Biochemist: The target is the bacterial ribonuclease VapC: MTFLLDTNVISEGFRRFPDHNVIDWLDEVPEESTFISAVTVGEVRKGIEKLPLGRRRRNLEVWLVESLVPRFEGRILAVDAAVADLWGRTLAACQANGRPVDPIDTQIGATALCYELTLATRNLADFAPMGVELFNPWGVEA

The starting antibody Fv is: VH: QVQLVQSGAEVKKPGASVKVSCKAFGYWFAFRHLHWVRQAPGQGLEWVGWIYIIYGDTNYAQKFQGRVTMTRDTSISTAYMELSRLRSDDTAVYYCARARLKDKSLDIWGQGTMVTVSS VL: DIQMTQSPSSVSASVGDRVTIACRASESISKYLNWYQQRPGKAPQLLIYAASSLESGVPSRFSGSGSGTDFTLTINSLQPEDFATYYCQQDYEETFTFGGGTKLEIK

In silico complex, binder last:
């Protein structure tokens, strides 16, 4: 089984008290079976930029550039024309069904659909209208 | 698969410093605390401190405050412990160990690094 | 800091015996106590966490009990590979403390 990791799965690792179910799952899943969207890199950077200047922010910046991005070399999926086309179709279909979705989330969802990946996320409800296969690593103890 | 591999044995003179390394394999190194524990010959285990890898935050045993520095380099999944102003009673095997998140137990240990301090 | 006191400091026993090792904390640590086994020349290995939960792969002849300040490790029907030193350790606070150890020797 191959996974697209939503931003909240990655960012759980730098919470003060991360959920052990999530981190243990990350350690058990084969590294080669995990992918991230280029959008996730942007969202992680955005979260870092919101932090006050200081040591914590600088350490996360170093980690992003020197650890996270290199770990996923070859497994960071761009929002290319195929993904963008599916994003537009998915966004319009959800809106037409009275289930508006966030455009950034829809890019991540469309990436998972385009590459036939299971989306690992905490926010099952936000992605449910898109018809993507979902997995919640915060679930009941495995 | 999951393992911690430490640097080789060191022989130092009193007053010198030593820096021991611990390389992590098979898990998300940045997302865990890493502990250092030492054991003098014929003695019990003594906790030296921990480092929270992603932020570099540390907490040292009082005995080592001012002499120990724990650091890491996440790009090579490696942690370091430096002990300065060495004394003969710092002679010990120094272990690194990973803390489990759910209960903070030390579930994975490095093989140990012998540090000998002699004049 | 929370002091951890182990007793006895050593015990001699035969294969097949039942052995009990005690660990006492200087103040209540609830169930935040772990047990480690260290064979000669080897790194410690986790046996028991949260006072009574067996680590994966640990034989069922090992058991832990207790809460608060008084804890025990029990080994039923000792095997040759059980002759080692055993340490308790508290993880209740941000600082960790080990007991002094109990050496289990073959009689």
């Amino acid at each position: 089984m191959t996974f697209l990791l939503d931003t909240n799965v990655i960012s759980e690792g730098f919470r003060r008290f991360p959920d052990h179910n999530v981190i243990d799952w990350l350690d058990e899943v084969p590294e080669e079976s995990t992918f991230i969207s280029a959008v996730t890199v942007g969202e992680v950077r955005k979260g870092i930029e919101k932090l006050p200047l200081g040591r914590r922010r600088r350490n996360l910046e170093v980690w992003l550039v020197e650890s996270l991005v290199p770990r996923f070399e070859g497994r960071i999926l761009a929002v290319d024309a195929a993904v963008a086309d599916l994003w537009g179709r998915t966004l319009a279909a959800c809106q037409a069904n009275g289930r508006p979705v966030d455009p950034i989330d829809t890019q991540i969802g469309a990436t998972a659909l385009c590459y036939e990946l299971t989306l690992a996320t905490r926010n099952l409800a936000d992605f449910a209208p898109m018809g993507v296969e979902l997995f919640n690593p915060w679930g009941v103890e495995a | 698969q999951v393992q911690l591999v430490q640097s080789g044995a060191e022989v130092k003179k009193p007053g010198a410093s030593v820096k021991v390394s611990c390389k992590a394999f098979g898990y998300w190194f940045a997302f865990r605390h890493l502990h250092w524990v030492r054991q003098a010959p014929g003695q019990g285990l003594e906790w030296v401190g921990w480092i929270y890898i992603i932020y570099g935050d540390t907490n040292y045993a009082q005995k080592f405050q001012g002499r120990v520095t724990m650091t890491r380099d996440t790009s090579i999944s490696t942690a370091y412990m430096e002990l300065s102003r060495l004394r003969s009673d710092d002679t010990a095997v120094y272990y690194c160990a990973r803390a489990r998140l759910k209960d903070k137990s030390l579930d994975i240990w490095g093989q140990g690094t012998m540090v000998t301090v002699s004049s | 800091d929370i002091q951890m006191t182990q007793s006895p400091s050593s015990v001699s026993a035969s294969v097949g015996d039942r052995v009990t090792i005690a660990c006492r904390a200087s103040e209540s640590i609830s169930k935040y106590l772990n047990w480690y086994q260290q064979r000669p020349g080897k790194a410690p290995q986790l046996l028991i966490y949260a006072a009574s939960s067996l680590e994966s792969g640990v034989p069922s002849r090992f058991s832990g009990s207790g809460s608060g300040t008084d804890f025990t490790l029990t080994i039923n029907s000792l095997q040759p590979e059980d002759f080692a030193t055993y340490y308790c350790q508290q993880d209740y606070e941000e600082t960790f403390t080990f007991g002094g150890g109990t050496k289990l020797e073959i009689k």

Structural biologist: The structures and binding effects we discuss may be plausible, but all are computed rather than measured.

Biochemist: Numbering each chain sequentially, what would you expect isoleucine in place of heavy-chain Ala30 to do to binding?

Structural biologist: I'd expect it to weaken binding greatly. The alanine only grazes the target's Trp63, and with isoleucine no reliable complex is predicted. There may be too little room for a branched side chain. The starting design remains our reference, the best so far.

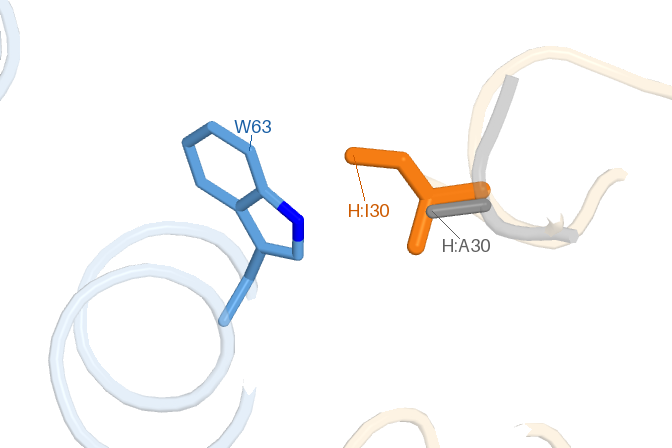
Isoleucine in place of heavy-chain Ala30 beside target Trp63, with the old side chain gray, the new one orange and the target's residues blue. Throughout, dashed lines are the polar contacts of just the one model drawn; a bond that most other predictions lack is treated as absent in the text.

Biochemist: What is your best estimate for leucine in place of heavy-chain Trp28, together with histidine in place of heavy-chain Arg32?

Structural biologist: Much weaker binding, by this estimate. The tryptophan lies against the target's Ile10, Leu26, Asp27, Leu68, Arg71 and Phe72 and hydrogen-bonds to the Leu26 backbone. The arginine forms salt bridges with target Asp24 and Asp27. The variant cannot be placed with confidence. Leucine is smaller and histidine mostly uncharged, so either mutation could be responsible.

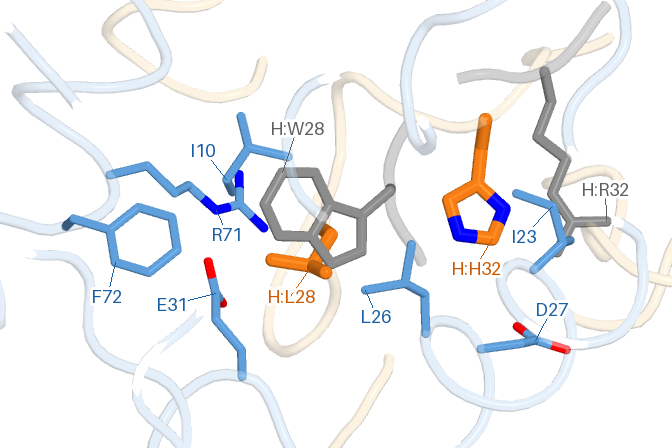
Leucine and histidine in place of heavy-chain Trp28 and Arg32, with target residues including Leu26, Asp27, Arg71 and Phe72.

Biochemist: Does tyrosine in place of heavy-chain Phe31, with glutamine in place of heavy-chain Tyr52, weaken or strengthen binding?

Structural biologist: It strengthens predicted binding considerably, and this variant becomes the reference. The new tyrosine keeps phenylalanine's contacts with target Gly13, Ile23, Leu26 and Trp63, while its hydroxyl adds a hydrogen bond to the target's Ile10 backbone. The glutamine gives up a hydrogen bond to the target's Arg15 backbone and just brushes Arg56. Anchoring an already packed ring is an attractive explanation, but the mutations came together, so neither can take sole credit.

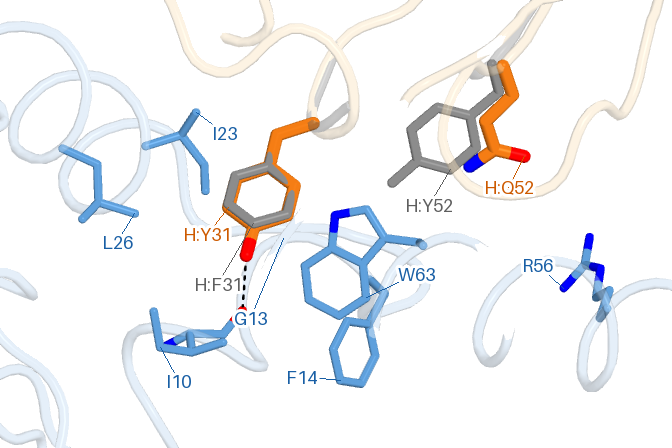
Tyrosine and glutamine in place of heavy-chain Phe31 and Tyr52, with target residues including Ile10, Ile23, Arg56 and Trp63.

Biochemist: Would you classify valine in place of heavy-chain Leu101 as affinity-enhancing, affinity-reducing or neutral?

Structural biologist: Affinity-enhancing in the prediction, so it joins the reference. Leucine rests against the target's His20 and Ile23; valine keeps both and also meets Pro18. Its shorter side chain, branching nearer the backbone, may fit more snugly where this target loop meets a helix.

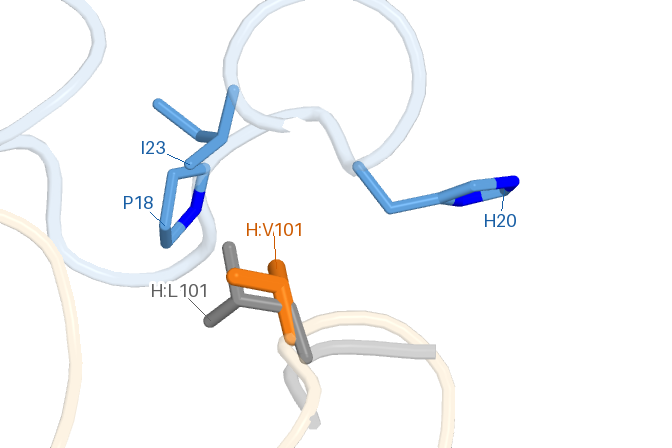
Valine in place of heavy-chain Leu101, with target Pro18, His20 and Ile23.

Biochemist: Should tyrosine in place of heavy-chain Ile54 be included in affinity maturation?

Structural biologist: No, it is predicted to undermine binding severely. The isoleucine nestles among the target's Phe14, Leu60 and Trp63, a hydrophobic patch well suited to an aliphatic side chain. Tyrosine yields no trustworthy bound structure, perhaps because its long ring and polar tip cannot fit there.

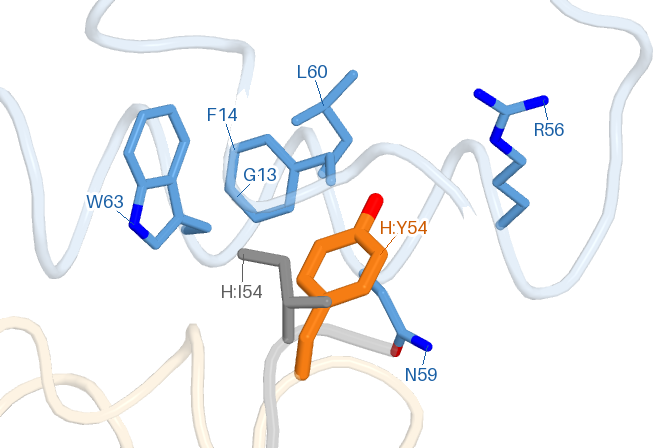
Tyrosine in place of heavy-chain Ile54, with target residues including Phe14, Leu60 and Trp63.

Biochemist: Suppose I introduce isoleucine in place of heavy-chain Ala30 and tyrosine in place of heavy-chain Arg32. What happens?

Structural biologist: Predicted binding decreases sharply, and the arrangement of the complex becomes uncertain. In the reference, the arginine touches target Ile23 and pairs with Asp24 and Asp27, whose charges tyrosine cannot balance. However, the same isoleucine near target Trp63 was damaging by itself earlier, so this round cannot tell us what tyrosine costs.

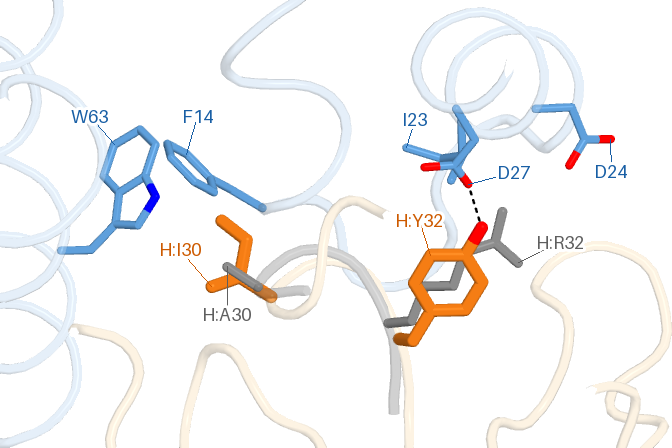
Isoleucine and tyrosine in place of heavy-chain Ala30 and Arg32, with target residues including Asp24, Asp27 and Trp63.

Biochemist: What would you expect from leucine in place of heavy-chain Ala30?

Structural biologist: Much weaker predicted binding. Alanine's light touch on target Trp63 again gives way to a complex with no dependable placement. Moving the branch farther from the backbone does not help, which suggests that bulk itself is the problem.

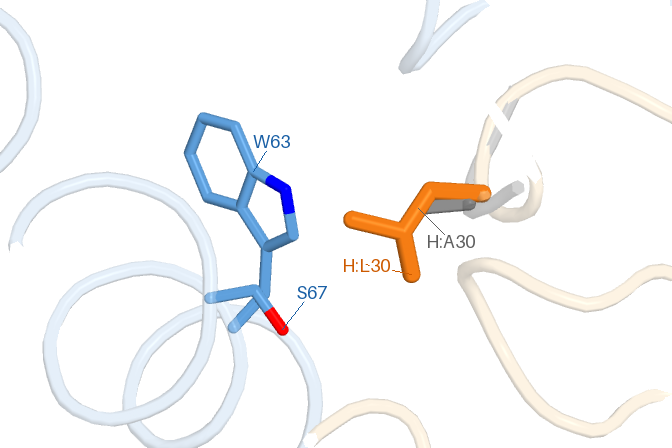
Leucine in place of heavy-chain Ala30, with target Trp63 and Ser67.

Biochemist: Could you estimate whether tyrosine in place of heavy-chain Asp57 strengthens, weakens or preserves binding?

Structural biologist: It roughly preserves it, by this estimate, and the reference stands. Salt bridges to the target's Arg55 and Arg56 are exchanged for packing against Arg55. Elsewhere, heavy-chain Trp28 gains contact with target Ile10, while heavy-chain Ile54 and Thr74 lose target Phe14 and Trp63, respectively. The gains and losses may cancel.

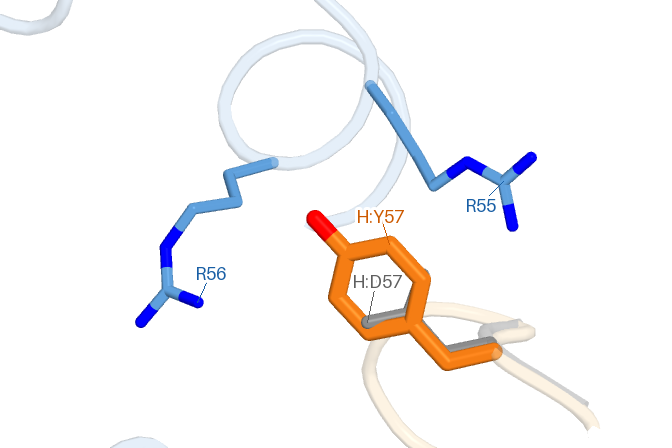
Tyrosine in place of heavy-chain Asp57, with target Arg55 and Arg56.

Biochemist: Does tryptophan in place of heavy-chain Tyr55, plus glutamine in place of heavy-chain Arg98, weaken or strengthen binding?

Structural biologist: It weakens computed binding drastically, leaving no convincing complex. The tyrosine fits against target Phe14, Arg56 and Leu60 and hydrogen-bonds to the Phe14 backbone, whereas the arginine scarcely reaches target Asp27. Tryptophan may be too wide, or the arginine may support the antibody's own loop; this round cannot separate those possibilities.

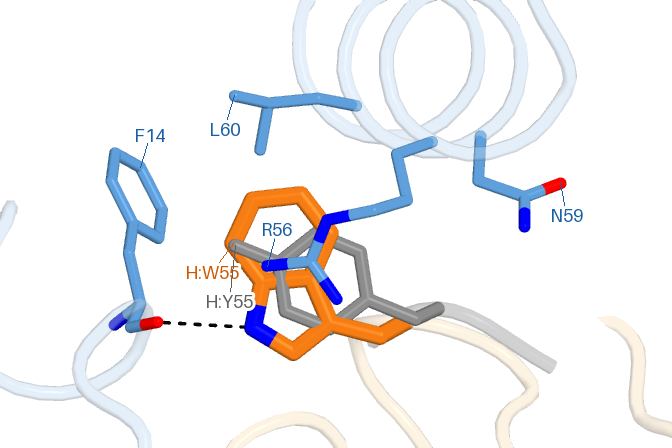
Tryptophan in place of heavy-chain Tyr55, with target Phe14, Arg56, Asn59 and Leu60.

Biochemist: How would you classify phenylalanine in place of heavy-chain Tyr55?

Structural biologist: About neutral for predicted affinity, so the reference keeps tyrosine. The ring still meets target Phe14, Arg56 and Leu60, and the residue's backbone still hydrogen-bonds to target Arg55 and Asn59. The hydroxyl's bond to the target's Phe14 backbone disappears, as do the contacts of heavy-chain Ile54 with target Phe14 and heavy-chain Thr74 with target Trp63. The hydroxyl therefore seems dispensable.

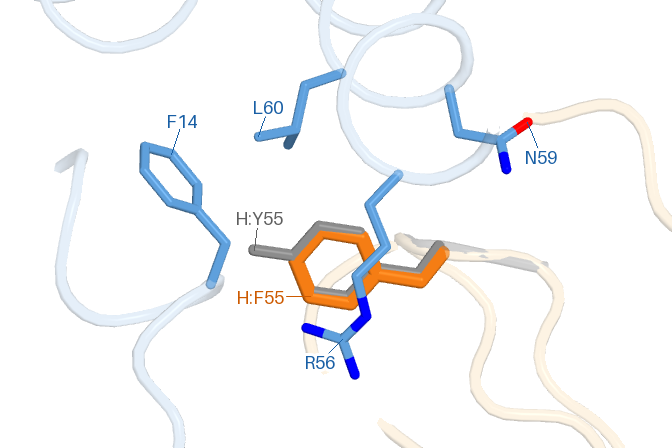
Phenylalanine in place of heavy-chain Tyr55, with target Phe14, Arg56, Asn59 and Leu60.

Biochemist: Should asparagine in place of heavy-chain Tyr27 and lysine in place of heavy-chain Arg98 go forward together?

Structural biologist: No, they are predicted to undermine binding badly, with no well-defined way of docking. The tyrosine leans on target Asp27, which the arginine only skims. Asparagine offers less packing surface, and lysine keeps the charge but changes its geometry. Both variants that replace heavy-chain Arg98 fare poorly, but each carries another mutation, so its role stays unresolved.

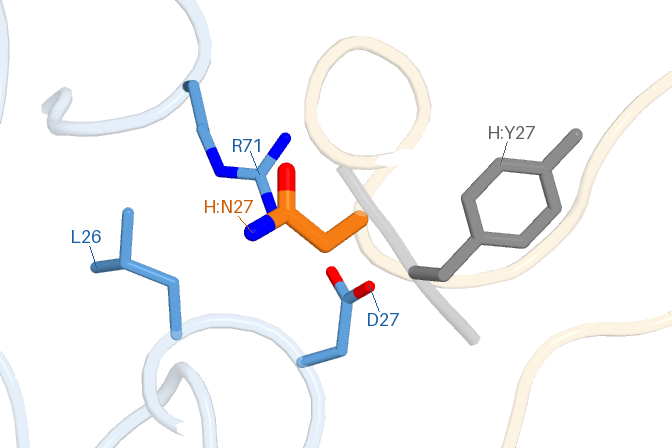
Asparagine in place of heavy-chain Tyr27, overlaid on the earlier design's pose, with target Leu26, Asp27 and Arg71.

Biochemist: If I put asparagine in place of heavy-chain Tyr31, what happens to binding?

Structural biologist: It falls steeply in the prediction. Asparagine retains target Ile23 but loses Gly13, Leu26, Trp63 and the hydrogen bond to the Ile10 backbone. Heavy-chain Val101 also parts from target Pro18, and heavy-chain Thr74 from target Trp63. A short polar side chain apparently can neither fill this hydrophobic space nor reach the backbone beyond it.

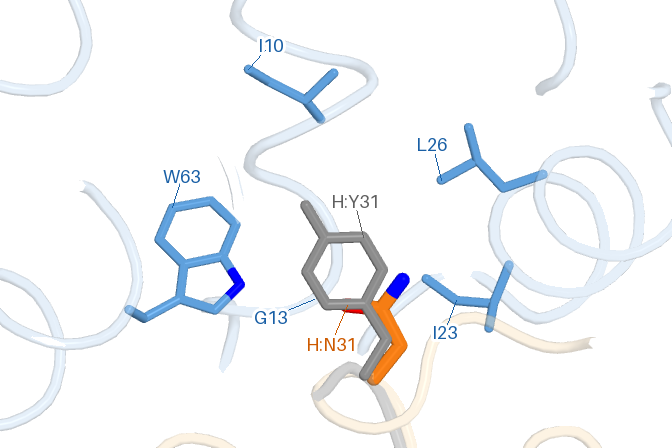
Asparagine in place of heavy-chain Tyr31, with target Ile10, Gly13, Ile23, Leu26 and Trp63.

Biochemist: What, if anything, would you expect tyrosine in place of heavy-chain Gly56 to do?

Structural biologist: Probably little; predicted binding is about level, and the reference is unchanged. Glycine sits at the fringe of target Arg55 and Asn59. The new residue hydrogen-bonds to target Arg55 through its backbone, and heavy-chain Tyr55 gains a hydrogen bond to target Arg56. Meanwhile, heavy-chain Asp57 loses its salt bridge to that arginine, and heavy-chain Thr74 loses target Trp63. It looks like an even trade.

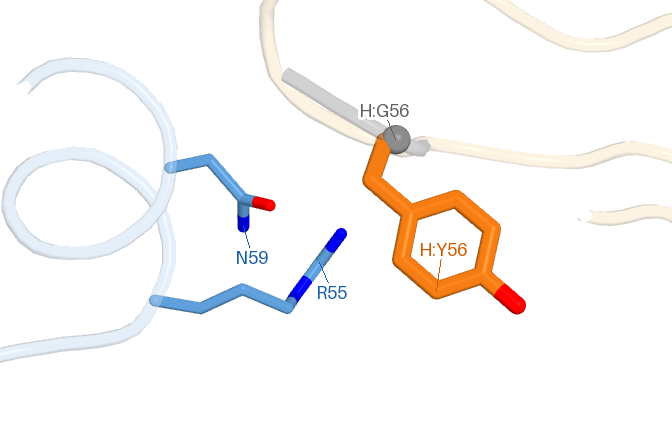
Tyrosine in place of heavy-chain Gly56, with target Arg55 and Asn59.

Biochemist: What is your estimate for threonine in place of heavy-chain Tyr55?

Structural biologist: Far weaker binding, as modelled. Threonine still touches target Arg56 and keeps the backbone hydrogen bond to Asn59, but loses the interactions with target Phe14, Leu60 and Arg55. Heavy-chain Thr74 loses target Trp63 too, though that also happens in neutral rounds. Since phenylalanine is tolerated here, the missing ring is the likeliest cause.

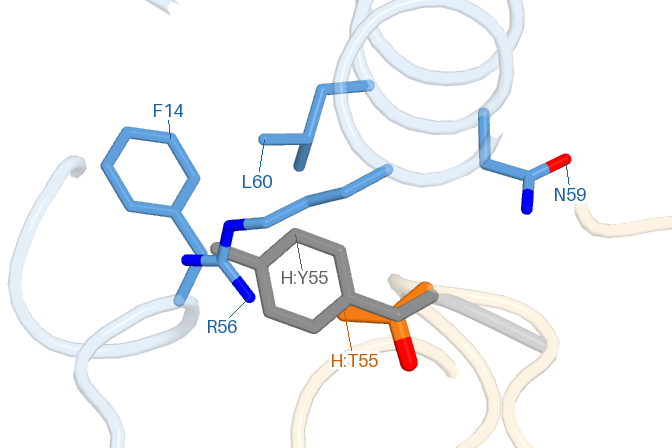
Threonine in place of heavy-chain Tyr55, with target Phe14, Arg56, Asn59 and Leu60.

Biochemist: Does glutamine in place of heavy-chain Arg32 weaken or strengthen binding?

Structural biologist: It weakens predicted binding greatly. The salt bridges to target Asp24 and Asp27 and the packing against Ile23 shrink to a hydrogen bond with Asp27. Heavy-chain Tyr55 and Val101 also stop packing against target Phe14 and Pro18, respectively. With the arginine changed alone, we have better grounds to infer that this acidic stretch of helix favors a positive charge.

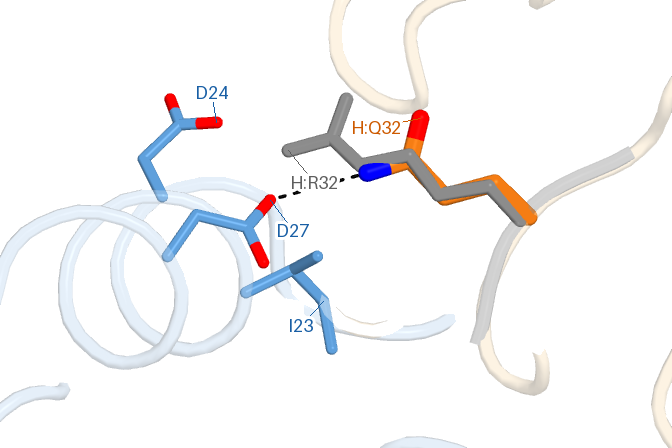
Glutamine in place of heavy-chain Arg32, with target Ile23, Asp24 and Asp27.

Biochemist: Is serine in place of light-chain Tyr32 affinity-enhancing, affinity-reducing or neutral?

Structural biologist: It is predicted to enhance affinity, and it enters the reference. Neither the large aromatic residue nor its small polar replacement touches the target consistently, so the contacts do not explain the gain.

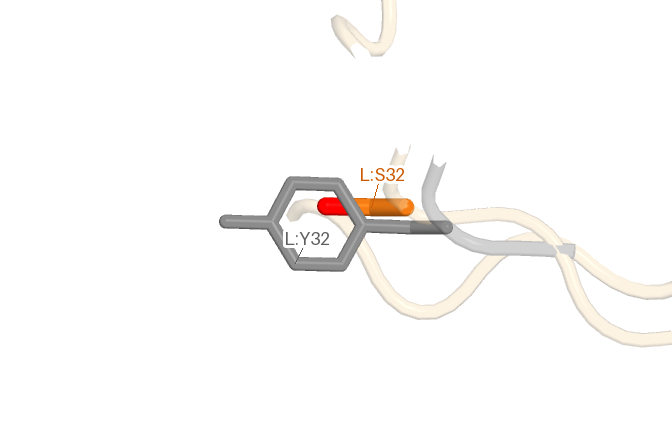
Serine in place of light-chain Tyr32, with no target residue near enough to be drawn.

Biochemist: Which design comes out best overall?

Structural biologist: The one carrying heavy-chain Tyr31, Gln52 and Val101 with light-chain Ser32. It is predicted to bind far better than the start, with a confidently modelled interface. Its sequence is: VH: QVQLVQSGAEVKKPGASVKVSCKAFGYWFAYRHLHWVRQAPGQGLEWVGWIQIIYGDTNYAQKFQGRVTMTRDTSISTAYMELSRLRSDDTAVYYCARARVKDKSLDIWGQGTMVTVSS VL: DIQMTQSPSSVSASVGDRVTIACRASESISKSLNWYQQRPGKAPQLLIYAASSLESGVPSRFSGSGSGTDFTLTINSLQPEDFATYYCQQDYEETFTFGGGTKLEIK

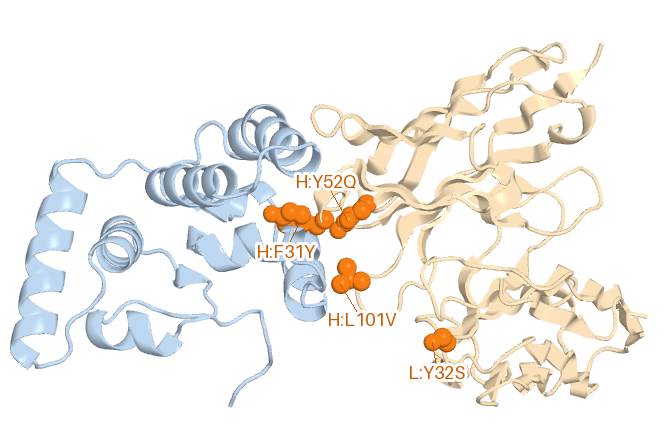
The whole final complex, with the target pale blue, the antibody pale orange and the side chains that differ from the start as orange spheres.

Biochemist: So what does this target want from a binder?

Structural biologist: The predictions favor an interface carried by the heavy chain, with aromatic rings against the target's helices. Heavy-chain Trp28 and Tyr31 combine broad packing with hydrogen bonds to the target's backbone, although the tryptophan is never changed alone. Heavy-chain position 55 accepts tyrosine or phenylalanine. Around these rings, the favored heavy-chain residues are a positive Arg32 facing target Asp24 and Asp27, an aliphatic Ile54 against target Phe14, Leu60 and Trp63, and a compact Val101 beside target Pro18, His20 and Ile23. Light-chain Ser32 is preferred for reasons that remain unclear.

In the heavy chain, the predictions argue against enlarging Ala30, putting tyrosine at 54, neutralizing Arg32, or replacing the rings at 31 and 55 with short polar side chains. Tyrosine at heavy-chain 56 or 57 is tolerated but brings no predicted gain.